# A minibinder against methylenetetrahydrofolate reductase

Our target was methylenetetrahydrofolate reductase (NAD(P)H) from Aeropyrum.

Target sequence: MELKPVYGLEMAAKALKYLSFADKIDIPDQPVGVAFSSPIAASYLSCRVGGERIVAHIRTVDFSAHSLKAIVKTLSSLGVSNIVLLRGDPLGREVGLKPEEAYEIAARYRERFGVKLGFILSLRRSVQEMFERLRLNPDFVLVLNSSKHYLWKLEKIRQAYAGEVIAYLVIATEKSVRLLQGRITSAMYTENEVLDLAEKMVSGRLVDGVLVSAPGDDAVLERVARRVKRYG

Starting binder sequence: RYEGLSVSEQKRRARRRAEAFDAFLSDFERRYPDGIGSLYDVLRDYPHLSVPEQAQQLRERGLSPAALDAFLRAARDIDLADL

In silico complex, binder last:
Amino acid sequence: MELKPVYGLEMAAKALKYLSFADKIDIPDQPVGVAFSSPIAASYLSCRVGGERIVAHIRTVDFSAHSLKAIVKTLSSLGVSNIVLLRGDPLGREVGLKPEEAYEIAARYRERFGVKLGFILSLRRSVQEMFERLRLNPDFVLVLNSSKHYLWKLEKIRQAYAGEVIAYLVIATEKSVRLLQGRITSAMYTENEVLDLAEKMVSGRLVDGVLVSAPGDDAVLERVARRVKRYG
Amino acid sequence: RYEGLSVSEQKRRARRRAEAFDAFLSDFERRYPDGIGSLYDVLRDYPHLSVPEQAQQLRERGLSPAALDAFLRAARDIDLADL
Repeated sequence: MELKPVYGLEMAAKALKYLSFADKIDIPDQPVGVAFSSPIAASYLSCRVGGERIVAHIRTVDFSAHSLKAIVKTLSSLGVSNIVLLRGDPLGREVGLKPEEAYEIAARYRERFGVKLGFILSLRRSVQEMFERLRLNPDFVLVLNSSKHYLWKLEKIRQAYAGEVIAYLVIATEKSVRLLQGRITSAMYTENEVLDLAEKMVSGRLVDGVLVSAPGDDAVLERVARRVKRYG
Repeated sequence: RYEGLSVSEQKRRARRRAEAFDAFLSDFERRYPDGIGSLYDVLRDYPHLSVPEQAQQLRERGLSPAALDAFLRAARDIDLADL
């Protein structure tokens, strides 16, 4: 379940509520322009809800090798054990790490600190590009663009990849579309499409879990997350 | 032409285009696996070019005549799907 960071005690209250019916909270790292930092929000929440229930994101484009080591070590020490490495949109000059470089740096700490490292994997990429990333043997992948047209790619991943596969499904609502329109490249689905996709993927054992997101629409997000929980 | 469309109709049109686009990309990769990388590159790097200009970029990258024809037909069909 994806939590859009908000300020202060409201964020902790949302996290506690969401964890009453979701296994984990996913915190995006500035997906559309400058916004709340996922590592900082995750660090704050780890003191309230247990870090093992948090999935933090790191925009690797914003980090050097040194700063990446520092932030991974800090998150690990706070018990935040699920870390997604993604490039992120450059906000100016292209500086910092590619996700694969960040993975090689952070993987040295994976066993020592008990962290799981994951990537974003888009099904709108060629099979070759997907497997270039999977060959790094990440602990898990968040899979974008899991439309019905790409389910055959999930089957290929399942046959060849032993790590966890989590379908990342963004719900199209009036609020989420307004917030994300023109700013993201990933697919958005109606509430019914998300429910149908989640049921097919879970019952077909194509994924190990589902991550639902509806930025700006907490009511729809909660309703869908509760229904998807029943599938698993 | 878009000026007369409601917000709900604009959203429905965008969804139909996205669906047609995903269907095309999936089918193209199955039929032309060696060409899908070039297609993604041209669409990413040259989104501002006209469809014929994008087709020329794909031709220069070595797409087969059949793959180019599939791209041209799909681009036409996607543009018309909203009418």

Every structure and binding change here came from computation rather than measurement.

## Around the target's H149

We began with E19D, on the binder's first helix. With this mutation applied, predicted binding went up, and the candidate became the working design. The shorter aspartate kept the hydrogen bond and packing with target H149 but lost the salt bridge to target K148. Elsewhere, binder K11 picked up target V177. These contacts did not clearly explain the gain.

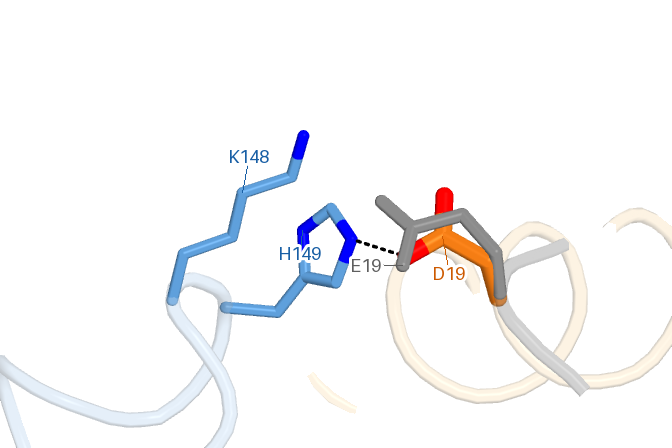
E19D beside target K148 and H149, with the old side chain gray, the new one orange and target residues blue. Each close-up shows one of several predicted models, with close polar atoms joined by dashes; the text follows the consensus of the predictions, so the two can differ.

Next came A23R, and modelled engagement remained about steady. Alanine and arginine both rested against target H149, so the extra length and charge apparently added little. Alanine stayed.

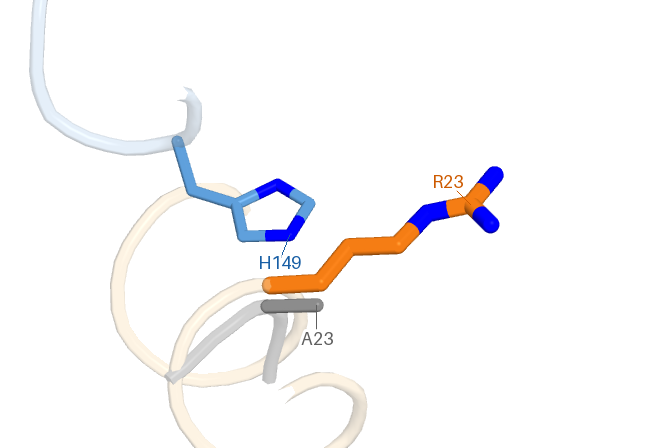
A23R beside target H149.

The computed verdict on D22P was sharply reduced binding. Aspartate had formed a salt bridge with target R124 and a hydrogen bond with target Y150. The candidate had no reliable pose, but proline probably removed both bonds and disturbed the helix. D22 stayed.

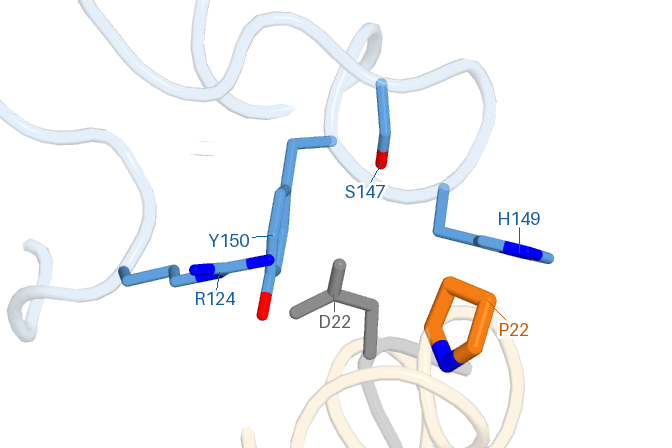
D22P overlaid on the earlier pose, with target R124, S147, H149 and Y150.

## Near the target's R125 and W152

R44M, on the second helix, appeared to impair predicted binding and was dropped. Arginine had sat near target R125, so methionine removed a pairing of like charges. Yet the candidate could not be placed confidently, and the contacts left the loss unexplained.

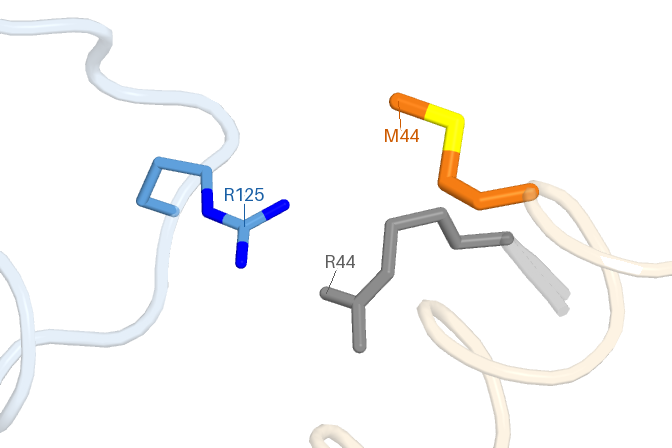
R44M beside target R125.

Once E29Q, Y40L and R44T went in together, the binder was predicted to hold far more loosely, and none was kept. Binder E29 had formed a salt bridge with target K153, while binder Y40 had hydrogen-bonded to the backbone of target R124. Losing that charge and hydroxyl may have hurt, but no dependable structure emerged, and the three effects were inseparable.

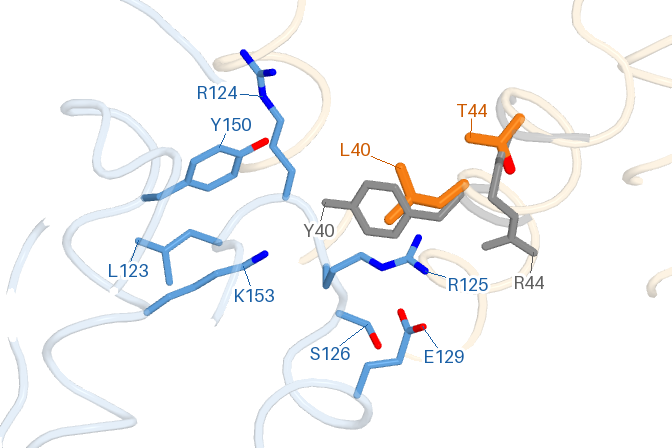
Y40L and R44T overlaid on the earlier pose, near target R124, R125, S126 and E129.

When S26D was applied to the first helix, computed binding went down steeply. Serine had nestled against target H149 and Y150, hydrogen-bonding to the H149 backbone and to target W152. The new pose was uncertain, but aspartate, larger, charged and lacking a hydroxyl to donate a hydrogen bond, likely suited that niche poorly. Serine remained.

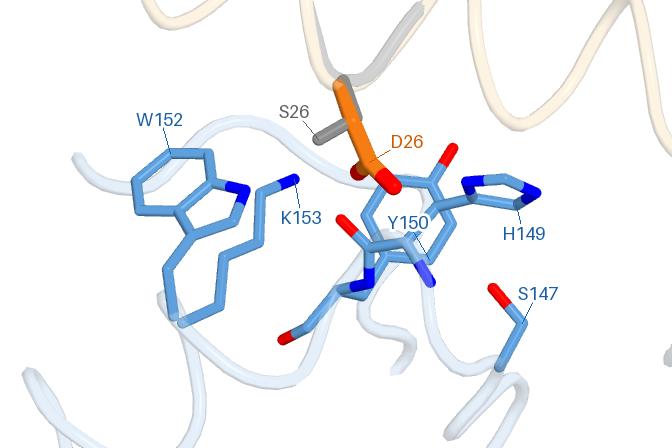
S26D overlaid on the earlier pose, with target H149, Y150 and W152.

## The target's A172 to E193 stretch

With K11L, early in the first helix, predicted engagement intensified greatly, and leucine joined the working design. Lysine had touched target V177; leucine also reached target A172 and T173. Nearby, binder V7 gained contact with target E174 and V177, and binder S8 hydrogen-bonded to that glutamate. A branched hydrocarbon side chain plausibly seated this end of the helix better on a partly nonpolar surface.

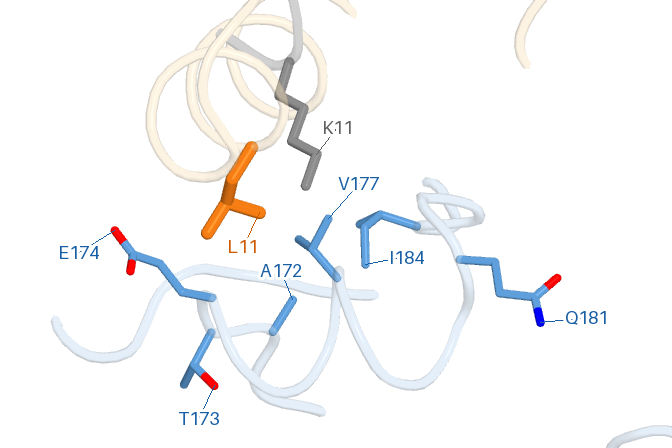
K11L among target A172, T173, E174 and V177.

For R15M, the verdict was reduced predicted binding, so arginine stayed. It had hydrogen-bonded to the backbone of target M188 and formed a salt bridge with target E193. Methionine kept contact with target Y189 and added A172, but made neither bond, and binder A18 lost target S186. Packing apparently could not replace those polar links.

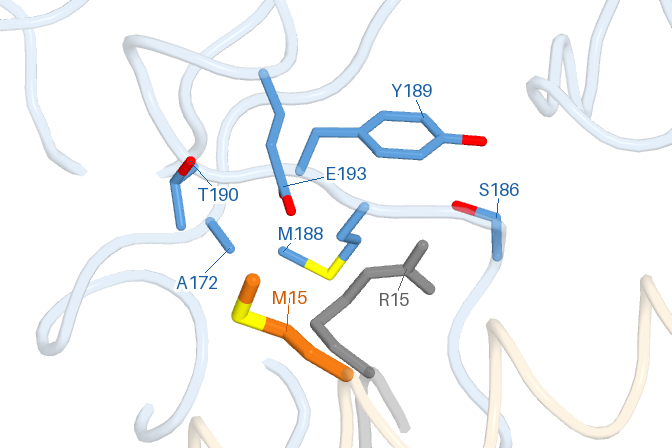
R15M with target A172, M188, Y189 and E193.

## Along the target face from R124 to E193

Together, A18D, S26W and R44E appeared to impair modelled binding severely, and were discarded. Binder A18 had lain against target S186, and binder S26 against target H149 and Y150. Charge or bulk may have overwhelmed these small positions, whatever glutamate offered target R125. Without a trustworthy pose, that remained a guess.

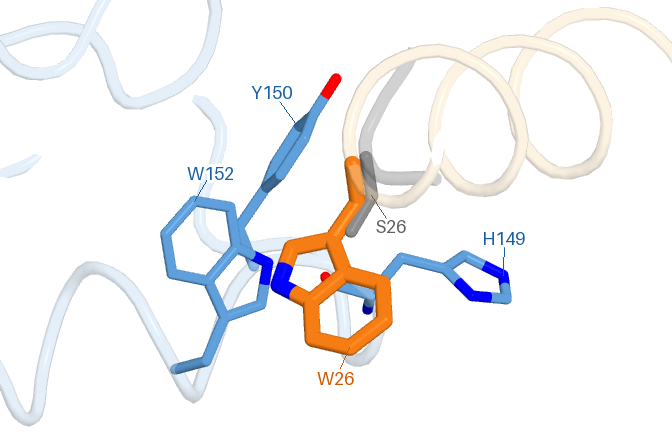
S26W overlaid on the earlier pose, with target H149, Y150 and W152.

Once it carried V7I, R15D and E29I, the binder was expected to grip far more loosely, so the working design stood. No convincing pose emerged. Aspartate at 15 would have faced the like charge of target E193, and isoleucine at 29 could not pair with target K153. Either may have mattered, and the effect of V7I was unknown.

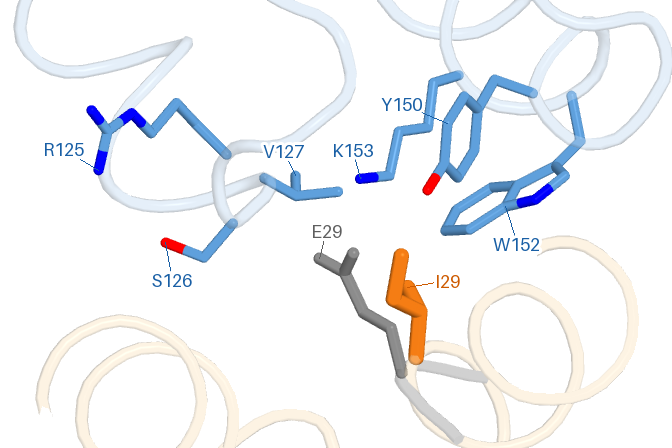
E29I overlaid on the earlier pose, with target S126, V127, W152 and K153.

When F21I, Y40F and D82G were applied, predicted binding went up, and all were carried forward. Isoleucine preserved the contact with target R124. Tyrosine at 40 had leaned on target R124 and R125, whereas phenylalanine only grazed target R124, S126 and E129. Binder loop position 82 had no steady partner either way. Binder R44 no longer sat close to target R125, perhaps easing repulsion, though no single mutation could take the credit.

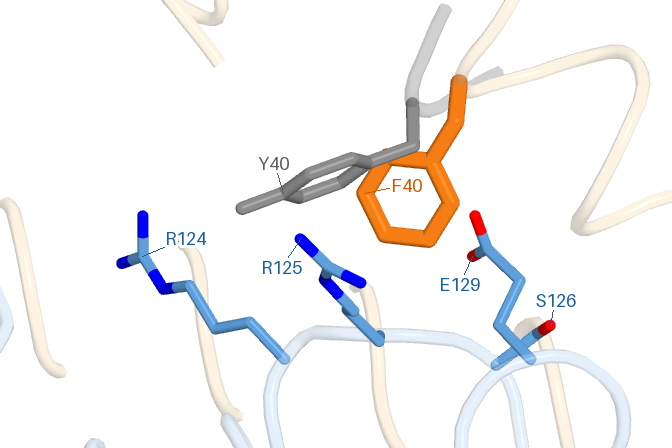
Y40F with target R124, R125, S126 and E129.

The next candidate combined V7P, I21Q and D45R, and its modelled engagement strengthened, making it the working design. Proline retained valine's contacts with target E174, V177 and R178, probably tolerated because it lay near the helix's start. Glutamine replaced packing against target R124 with a hydrogen bond, while position 45 made no lasting contact. Binder S8, Q10 and F40 also gained packing against target E174, V177 and S126, respectively. The benefit belonged to the set.

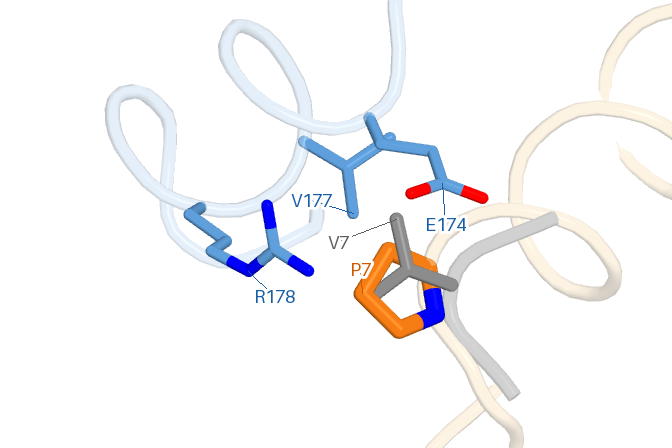
V7P with target E174, V177 and R178.

The verdict on S8G, R15M and S26P was much weaker predicted binding, and none survived. The original side chains had hydrogen-bonded to target E174, M188 and H149, respectively, which their replacements could not do. Proline in mid-helix may have added strain, though the pose was too uncertain to tell.

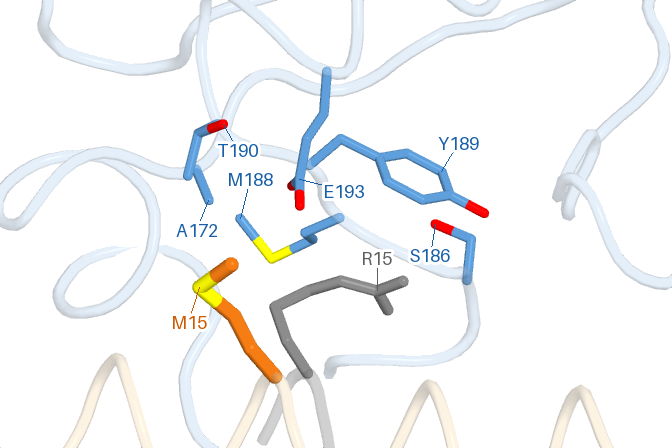
R15M beside target M188, Y189 and E193.

## The target's R124 to V127 segment

E29Y appeared to weaken computed binding, and glutamate stayed. Tyrosine lay against target V127 and W152 but gave up the hydrogen bond to the V127 backbone and the salt bridge to target K153. Binder I36 and F40 both lost target S126 as well. An aromatic ring seemed a poor trade for the carboxylate.

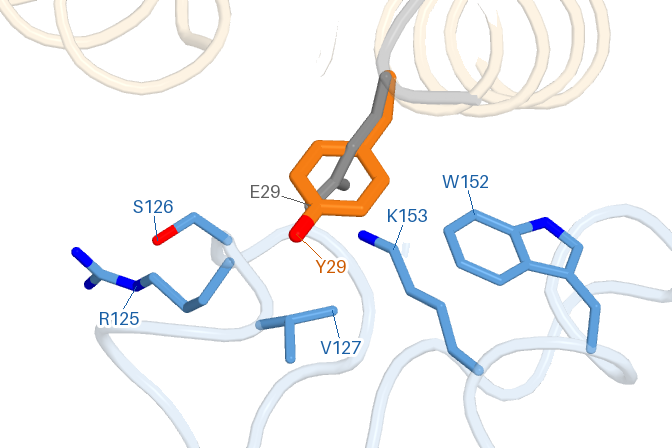
E29Y with target S126, V127, W152 and K153.

Once L83D was made at its C-terminus, the binder was predicted to bind far more loosely. Leucine had merely brushed target R124, and aspartate found no steady partner. Contacts shifted elsewhere: binder D19 gained a salt bridge with target K148, while binder A18 lost a backbone hydrogen bond to target R124. Local contacts could not explain so large a drop. Leucine was retained.

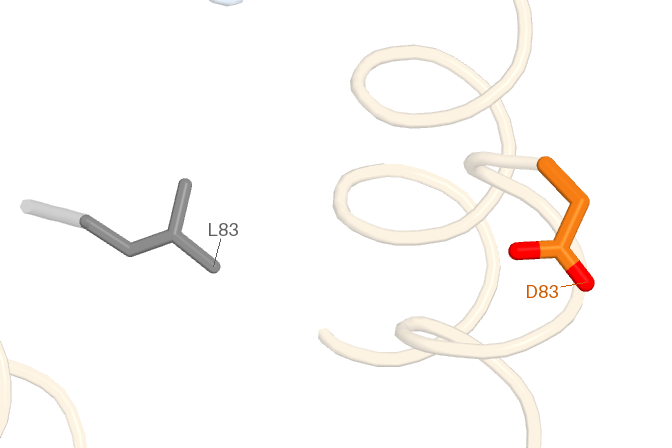
L83D, with the old binder overlaid on the new pose and no target residue close enough to draw.

## The target's H149, S126 and A172 patches

With D19G, I36V and L83Q applied, predicted binding fell steeply, and the set was dropped. Glycine lost the hydrogen bond to target H149, and valine scarcely reached target S126, where isoleucine had packed. Glutamine did hydrogen-bond to target R124, but perhaps that could not offset thinner contacts and a more flexible helix.

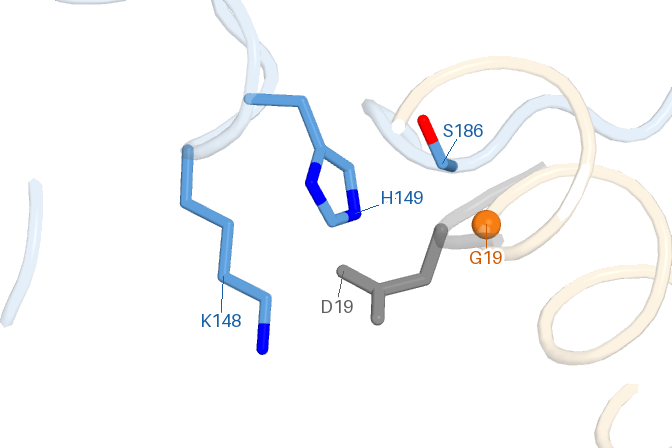
D19G with target K148, H149 and S186.

For L11F, S26N and I36T, modelled engagement faded markedly, and none was kept. Phenylalanine reached target V177, T185 and M188 but left T173, while binder S8 lost target E174. Asparagine kept the hydrogen bond to target W152 but not the one to the H149 backbone, and threonine still touched target S126. The larger residues may have shifted the helix, although none was tested alone.

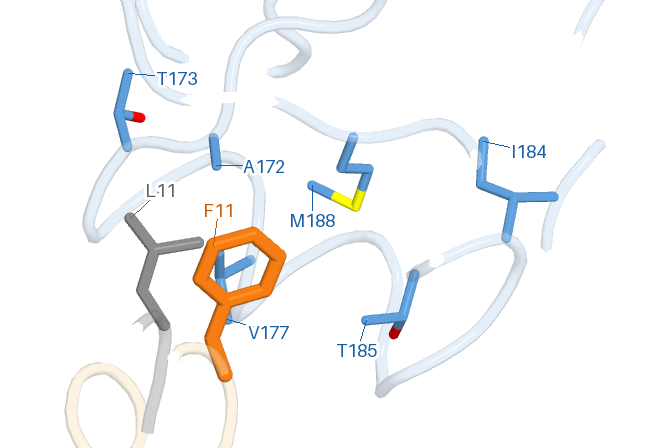
L11F with target A172, T173, V177, T185 and M188.

## The interface as a whole

The best design was the one reached with V7P, I21Q and D45R. Relative to the start, it carried V7P, K11L, E19D, F21Q, Y40F, D45R and D82G, with far better predicted binding and a confidently modelled interface.

Final binder sequence: RYEGLSPSEQLRRARRRADAQDAFLSDFERRYPDGIGSLFDVLRRYPHLSVPEQAQQLRERGLSPAALDAFLRAARDIDLAGL

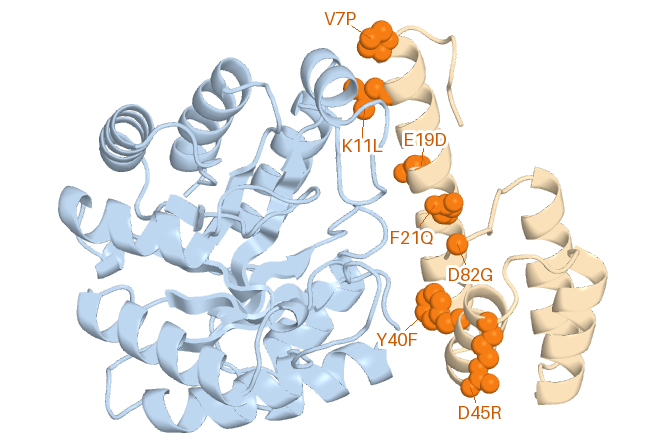
The final complex, with the target pale blue, the binder pale orange and side chains changed from the start as orange spheres.

So what did this target want? The predictions favored a first helix carrying most of the interface, with leucine at 11 against target A172 and T173, followed by a row of polar partners. These were arginine at 15 for target M188 and E193, aspartate at 19 for target H149, aspartate at 22 for target R124 and Y150, a small serine at 26 for target H149 and W152, and glutamate at 29 for target V127 and K153. On the second helix, nonpolar I36 and F40 rested against target S126. Binder P7, Q21 and F40 were supported only in combinations.

The predictions disfavored proline in mid-helix, aspartate at 26, and trading the salt bridges at 15 or 29 for packing; every combination that replaced S26 also fared badly. They also cautioned against methionine at 44 and aspartate at 83, where the contacts alone had suggested little to lose.